# Side-chain changes in a minibinder against an archaeal winged-helix regulator

A helical alanine, ringed by aromatic and aliphatic side chains of the starting binder, marked the centre of the site. It belonged to the target, a winged helix-turn-helix transcriptional regulator from a Candidatus Helarchaeota archaeon, or possibly one domain of that protein. All structures and binding changes described here were computed, not observed.

Target sequence: MEELIDPIVLFLKVLADSTRLKIIELLKNTEMTANDIELKLNKSQSTTSQQLSKLIAADILQVRREGVKKFYSIKHPEIFTVLSSVNSYISSRDKEKIEDIASKDIIDTLH

Starting binder, 75 residues: ETLEDLYLDFFERFGDENREARERMAEPYLYAMDDEEEEAEEAFDEAEEYFEERGLEEYAEAARRIREAFREERQ

A model of the two together, with the target as the first chain:
């Protein structure tokens, strides 16, 4: 069977969106209906539905049905460990950039 | 909208109970949602072949319907 795509690349592409990251954070310790999520995000139903479907496809969210209502929640809490690691990396990198910028700004100010 | 509705119906009918079906349809769907046509078409080919080889005709037909919706949105 020929492999078309690296699962890691697909997963990272799904995480590469600010709205989807906000949805993940909203669901950290709770579950919500799509309507609750769209209200919290202040986004349209269409936009919210599209983002939820991608998170479902990536196996980041799960859906629990109760009658006609669907409740979305985090399927694998390990996603927060992944995001925390990314945040830690970025924070270390940005600290170095801030120090470089501060040095440049001092020089520019002396002009 | 129509594309995501069909995918979510596929997920509810097949994907939640069948991990392989979920994984096999996730790739073409995600490429389609990002408008990556060449990659999506290749992934649809592989998903449909996977289902057909295993006699999962209902899954293959659902995949073809999702593929048709993707193509129609691009017209």
């Amino acid at each position: 069977m020929e492999e078309l795509i690296d699962p890691i690349v697909l997963f990272l592409k799904v995480l590469a969106d600010s709205t989807r990251l906000k949805i993940i954070e909203l669901l950290k310790n709770t579950e919500m209906t799509a309507n609750d999520i769209e209200l919290k995000l202040n986004k349209s139903q269409s936009t919210t539905s599209q983002q939820l479907s991608k998170l479902i496809a990536a196996d980041i969210l799960q859906v629990r049905r109760e009658g006609v209502k669907k409740f979305y929640s985090i399927k694998h809490p390990e996603i927060f460990t992944v995001l925390s690691s990314v945040n830690s990396y970025i924070s270390s990198r940005d600290k170095e950039k801030i120090e470089d910028i501060a040095s440049k700004d001092i020089i520019d100010t002396l002009h | 909208e129509t594309l995501e509705d069909l995918y979510l119906d596929f997920f509810e009918r097949f994907g939640d109970e069948n991990r392989e079906a979920r994984e096999r349809m996730a790739e073409p769907y995600l490429y389609a949602m990002d408008d990556e046509e060449e990659e999506a078409e290749e992934a649809f080919d592989e998903a449909e072949e996977y289902f057909e080889e295993r006699g999962l005709e209902e899954y293959a037909e659902a995949a073809r319907r999702i593929r048709e919706a993707f193509r129609e949105e691009r017209q």

That alanine was target Ala57, and the binder's first two helices met over it. Each trial was compared with the current lead, initially the starting design.

## The centre of the site and its margins

Trial 1 combined M33E and E46R. Binder Met33, in helix 2, had packed against target Gln50 and Lys54, while Glu46, in helix 3, lay near the like-charged target Glu2. The variant was predicted to bind worse. It could not be placed reliably on the target, so its contacts offered no explanation.

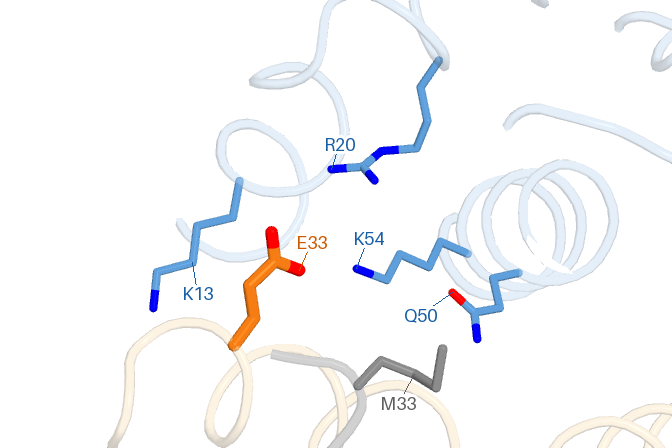
M33E near target Lys13, Arg20, Gln50 and Lys54, overlaid on the earlier pose, with the old side chain gray, the new one orange and target residues blue. Here and below, any dashes link polar atoms that lie close in one sampled model; the text follows the consensus of the predictions, so the two can differ.

Trial 2 introduced Y7T, A26G and A62F. Binder Tyr7 (helix 1) and Ala26 (helix 2) had both rested on target Ala57; Ala62 (helix 4) had no steady contact. Predicted affinity decreased. The pose was uncertain, although two smaller residues may have left Ala57 poorly covered.

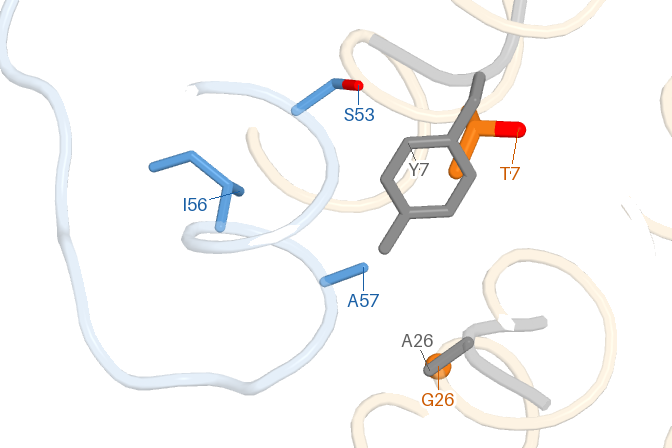
Y7T and A26G with target Ser53, Ile56 and Ala57.

In trial 3, A26G and E46R changed the binder residues beside target Ala57 and Glu2, and A63G changed a helix 4 position without steady contact. This design scored far below the current lead and had no dependable pose.

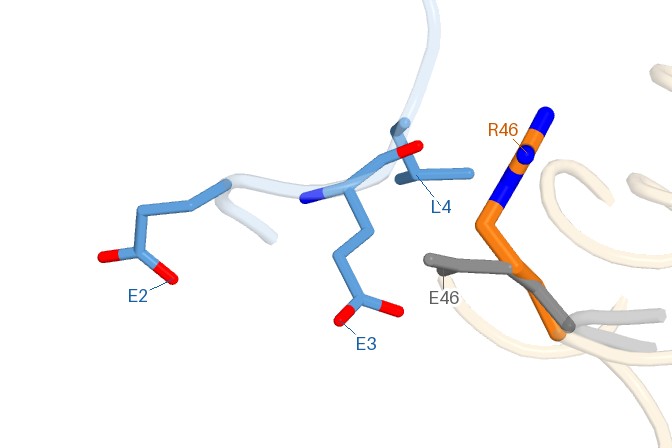
E46R with target Glu2, Glu3 and Leu4.

Trial 4 made only A26G and E46R, at the same sites by target Ala57 and Glu2. It was expected to be a weaker binder than the current lead, again with unresolved placement. The larger loss in trial 3 pointed to A63G, perhaps because glycine destabilized helix 4.

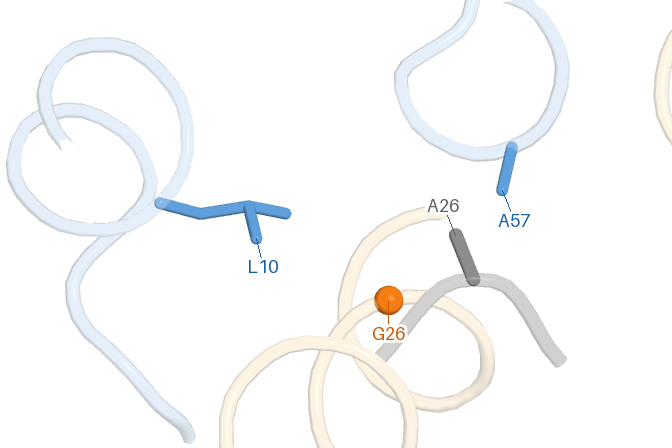
A26G with target Leu10 and Ala57.

Trial 5 added Y59F, at a helix 4 position off the interface, to M33E and E46R, which lay by target Gln50, Lys54 and Glu2. Weaker binding was predicted. The binder shifted, and its Glu33 formed salt bridges with target Arg20 and Lys54 but approached the like-charged Asp17. Binder Glu4 and Asp5 engaged target Tyr72 and Lys70, respectively. These gains apparently did not repay the loss of binder Leu8's packing and Tyr29's hydrogen bond at target Ser53, and of Leu30's contact with target Lys54.

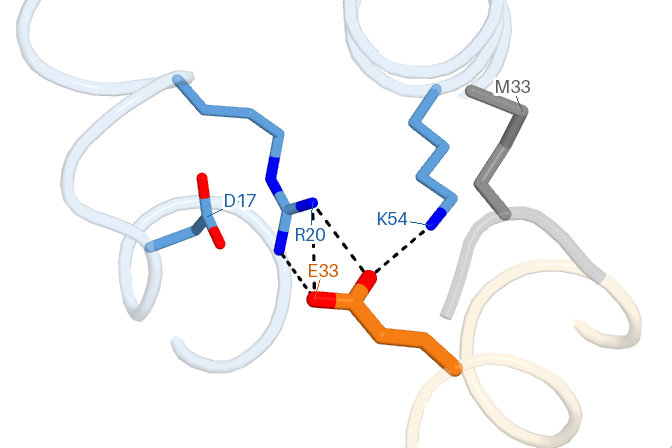
M33E with target Asp17, Arg20 and Lys54, the old binder overlaid on the new pose.

Trial 6 joined the same M33E and E46R to N18H, at a binder loop residue with no steady contact. Predicted affinity decreased sharply, and no reliable pose emerged. Comparison with trial 1 implicated N18H, possibly through altered loop geometry.

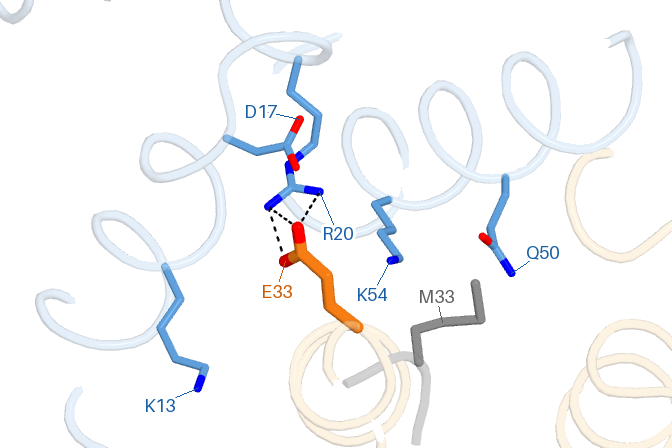
M33E with target Lys13, Asp17, Arg20, Gln50 and Lys54.

Trial 7 paired M33E, over target Gln50 and Lys54, with R65E, at a noncontacting position in binder helix 4. The pair scored below the current lead. Uncertain placement left the cause open.

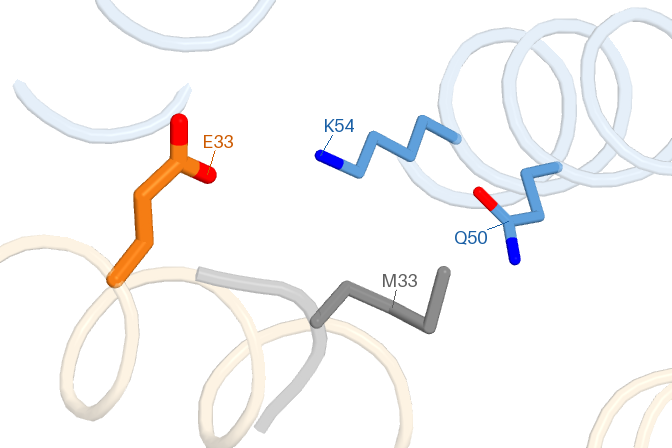
M33E with target Gln50 and Lys54, overlaid on the earlier pose.

Trial 8 comprised D5E, R19P and A26G. Of the original binder residues, only Ala26 had a steady contact, with target Ala57. The variant was predicted to bind more tightly and became the current lead. Gly26 only grazed Ala57, but binder Leu30 reached target Ala58, and binder Arg22 packed against target Asp59 and hydrogen-bonded to the backbone of target Leu61. Helix 2 may have settled closer, with Pro19 suiting its first turn. Glycine alone could not be credited, having also appeared in three lower-scoring variants.

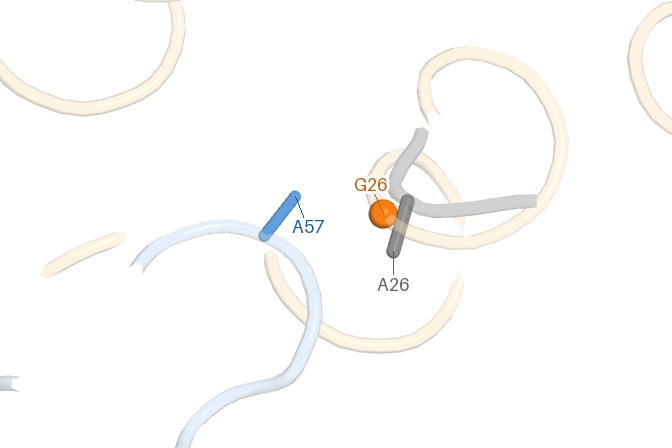
A26G with target Ala57.

## The Ser49 and Leu10 flanks

Trial 9 tested E4Q and E23R. Binder Glu4, in helix 1, had hydrogen-bonded to target Ser49 and packed against it and Gln50; Glu23, in helix 2, had no steady partner. Predicted affinity decreased. Gln4 kept the hydrogen bond without the packing, and Arg23 found no partner, so either substitution could have been responsible.

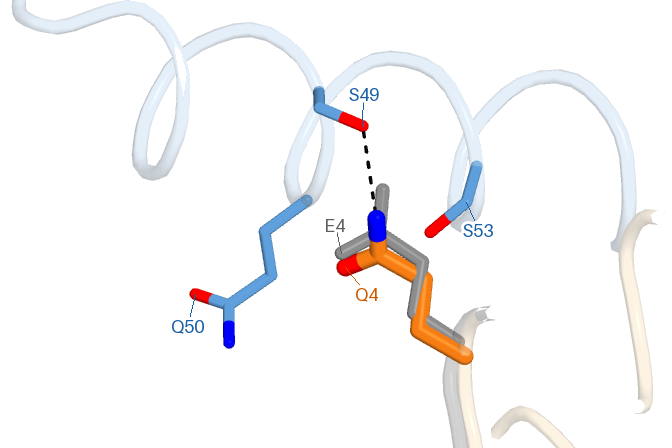
E4Q with target Ser49, Gln50 and Ser53.

Trial 10 coupled E4Q, at that same Ser49 contact, with P28G, at a noncontacting position in binder helix 2. This variant scored above the current lead and replaced it. Gln4 held the hydrogen bond and packed against target Gln50 and Ser53, although binder Asp34 lost its salt bridge to target Lys54, and binder Arg22 its packing on target Asp59. Since E4Q accompanied both outcomes, its companions likely made the difference; removing a proline from within helix 2 may have relieved strain.

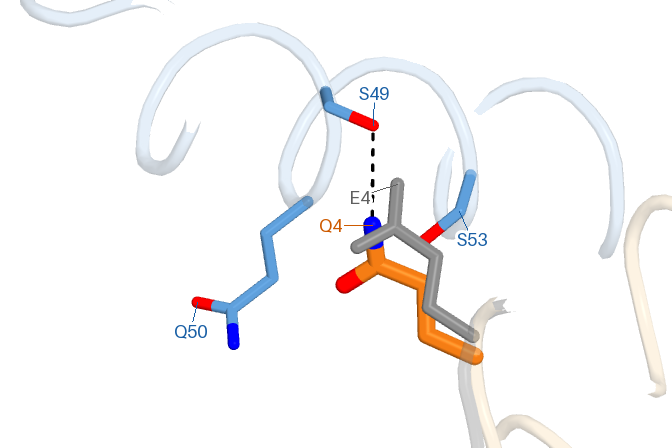
E4Q with target Ser49, Gln50 and Ser53.

Trial 11 made E27A and E48I. Binder Glu27, in helix 2, had lain against target Leu10, whereas Glu48, in helix 3, had no steady contact. Tighter binding was predicted, and both substitutions were carried forward. Ala27 scarcely reached Leu10, and Ile48 stayed off the interface. Binder Arg22 regained its packing, while Gln4 and Phe11 lost theirs on target Gln50 and Val63, respectively. Removing a carboxylate from a nonpolar patch may have helped, but the two substitutions were not separated.

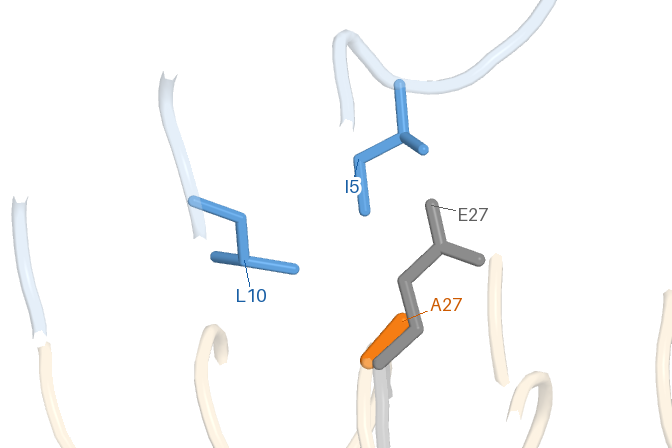
E27A with target Ile5 and Leu10.

## The Gln50 and Lys54 edge

Trial 12 applied M33E and E46R to the new lead, in which binder Met33 packed against target Gln50 and Lys54, and Glu46 brushed target Leu4. The variant was predicted to bind more weakly. Glu33 hydrogen-bonded to Gln50 and lay against Lys54 without forming a salt bridge, while Arg46 remained marginal. The hydrogen bond probably did not repay the cost of taking a carboxylate partly out of water.

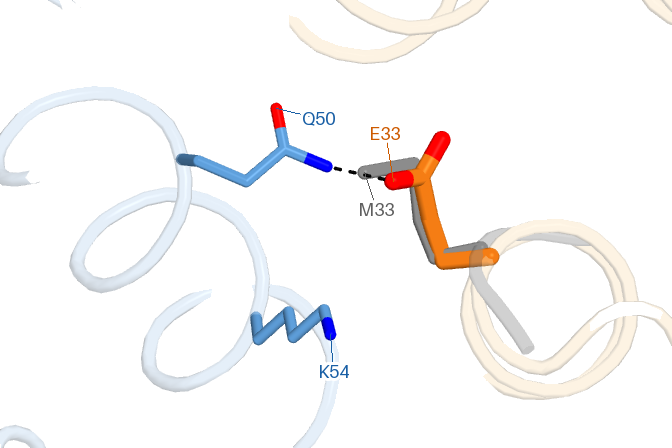
M33E with target Gln50 and Lys54.

Trial 13 repeated those substitutions, by target Gln50, Lys54 and Leu4, and added E23R at a noncontacting binder position. It scored below the current lead. Glu33 behaved as before, and neither arginine made a steady contact that might have compensated.

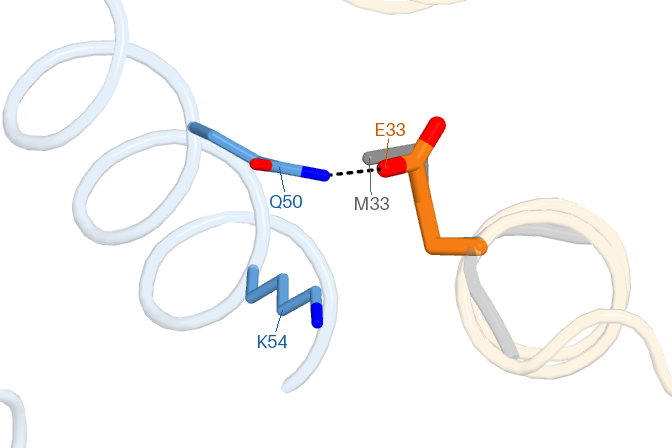
M33E with target Gln50 and Lys54.

In trial 14, M33E, at the same edge, came with Y59F and A62F, both off the interface in binder helix 4. Predicted affinity fell. Neither phenylalanine engaged the target, and Glu33 again hydrogen-bonded to target Gln50, suggesting that the loss did not depend on E46R.

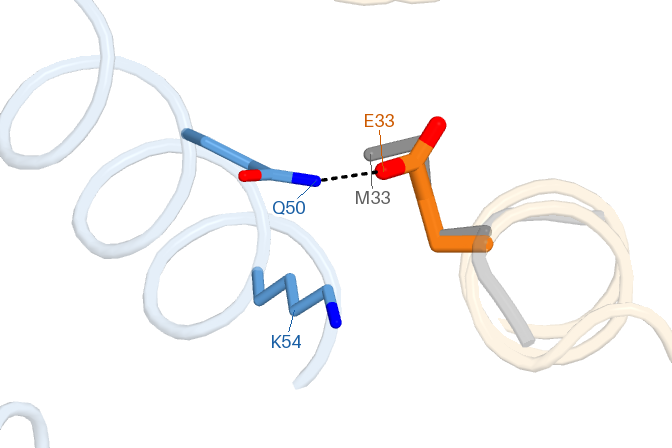
M33E with target Gln50 and Lys54.

Trial 15 combined M33E with E42R, in helix 3, where binder Glu42 had packed against target Leu4. The result was expected to be a weaker binder. Arg42 preserved that packing, and Glu33 made its usual contacts. Binder Gln4 replaced Tyr29 as the hydrogen-bond partner of target Ser53, possibly an unfavorable exchange.

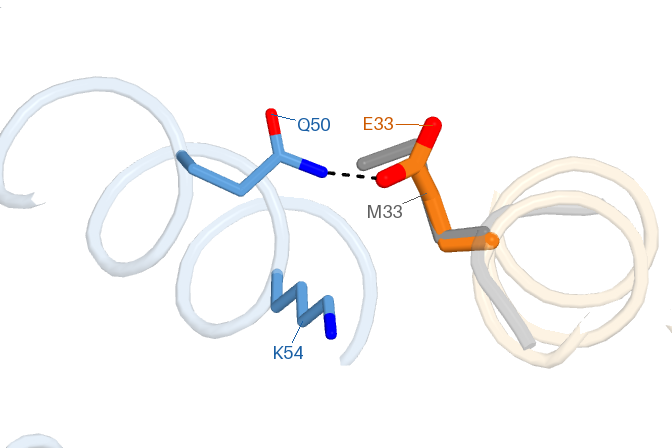
M33E with target Gln50 and Lys54.

Trial 16 paired M33E with F51L, at a binder helix 3 residue lacking steady target contact. The design was predicted to bind far worse. The exchange at target Ser53 recurred, while binder Phe11 gained packing on target Val63 and binder Asp16 a salt bridge to target Lys75. These contacts did not explain so large a drop; Phe51 may have supported the binder's own fold.

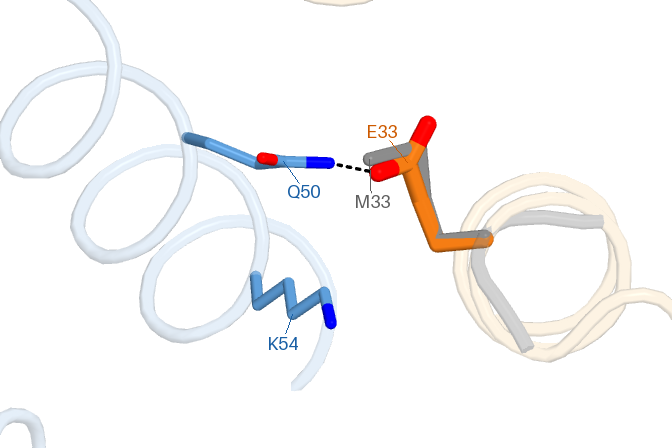
M33E with target Gln50 and Lys54.

Trial 17 set M33E beside E68R, at another noncontacting position in binder helix 4. The variant scored below the current lead. Arg68 made no steady contact, and Glu33 again met target Gln50 and Lys54, leaving the loss of methionine's nonpolar packing as the likeliest cause.

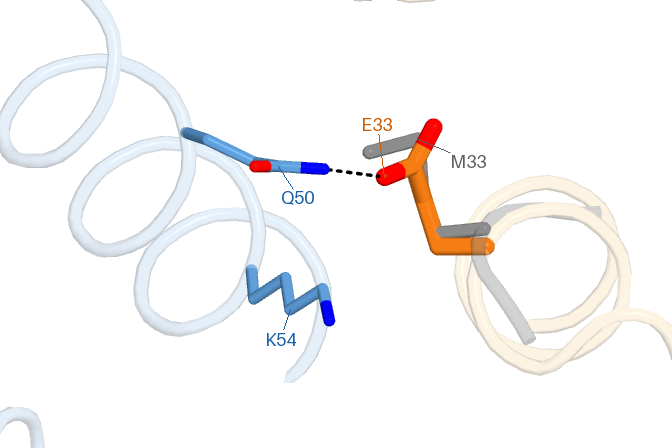
M33E with target Gln50 and Lys54.

## What the target wants from a binder

The best design came from trial 11 and carried E4Q, D5E, R19P, A26G, E27A, P28G and E48I. It was predicted to bind far better than the start, with a confidently modelled interface.

Final binder: ETLQELYLDFFERFGDENPEARERMGAGYLYAMDDEEEEAEEAFDEAIEYFEERGLEEYAEAARRIREAFREERQ

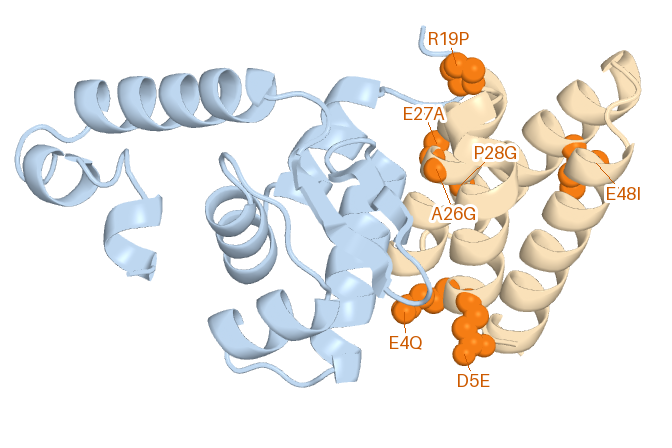
The final complex, with the target pale blue, the binder pale orange and side chains differing from the start as orange spheres.

The predictions favored a nonpolar and aromatic centre. Binder Leu30 covered target Leu10, Val14, Lys54, Ala57 and Ala58, with Tyr7 and Tyr29 also on Ala57. Binder Leu8 met target Ser53, Phe11 met target Ile56, and Tyr31 met target Ile5 and Leu10. Small residues at binder positions 26 and 27 fitted this arrangement, although neither was tested alone.

Polar partners surrounded that centre. Binder Gln4 and Tyr29 hydrogen-bonded to target Ser49 and Ser53, respectively. Salt bridges linked binder Glu12 to target Arg65 and Lys70, binder Arg22 to target Asp59, and binder Glu36 to target Lys13.

At binder position 33, the predictions favored methionine despite the nearby target Lys54: every glutamate variant scored lower, though each carried other substitutions. They also argued against N18H, A63G and probably F51L, and no variant that added arginine improved on its lead.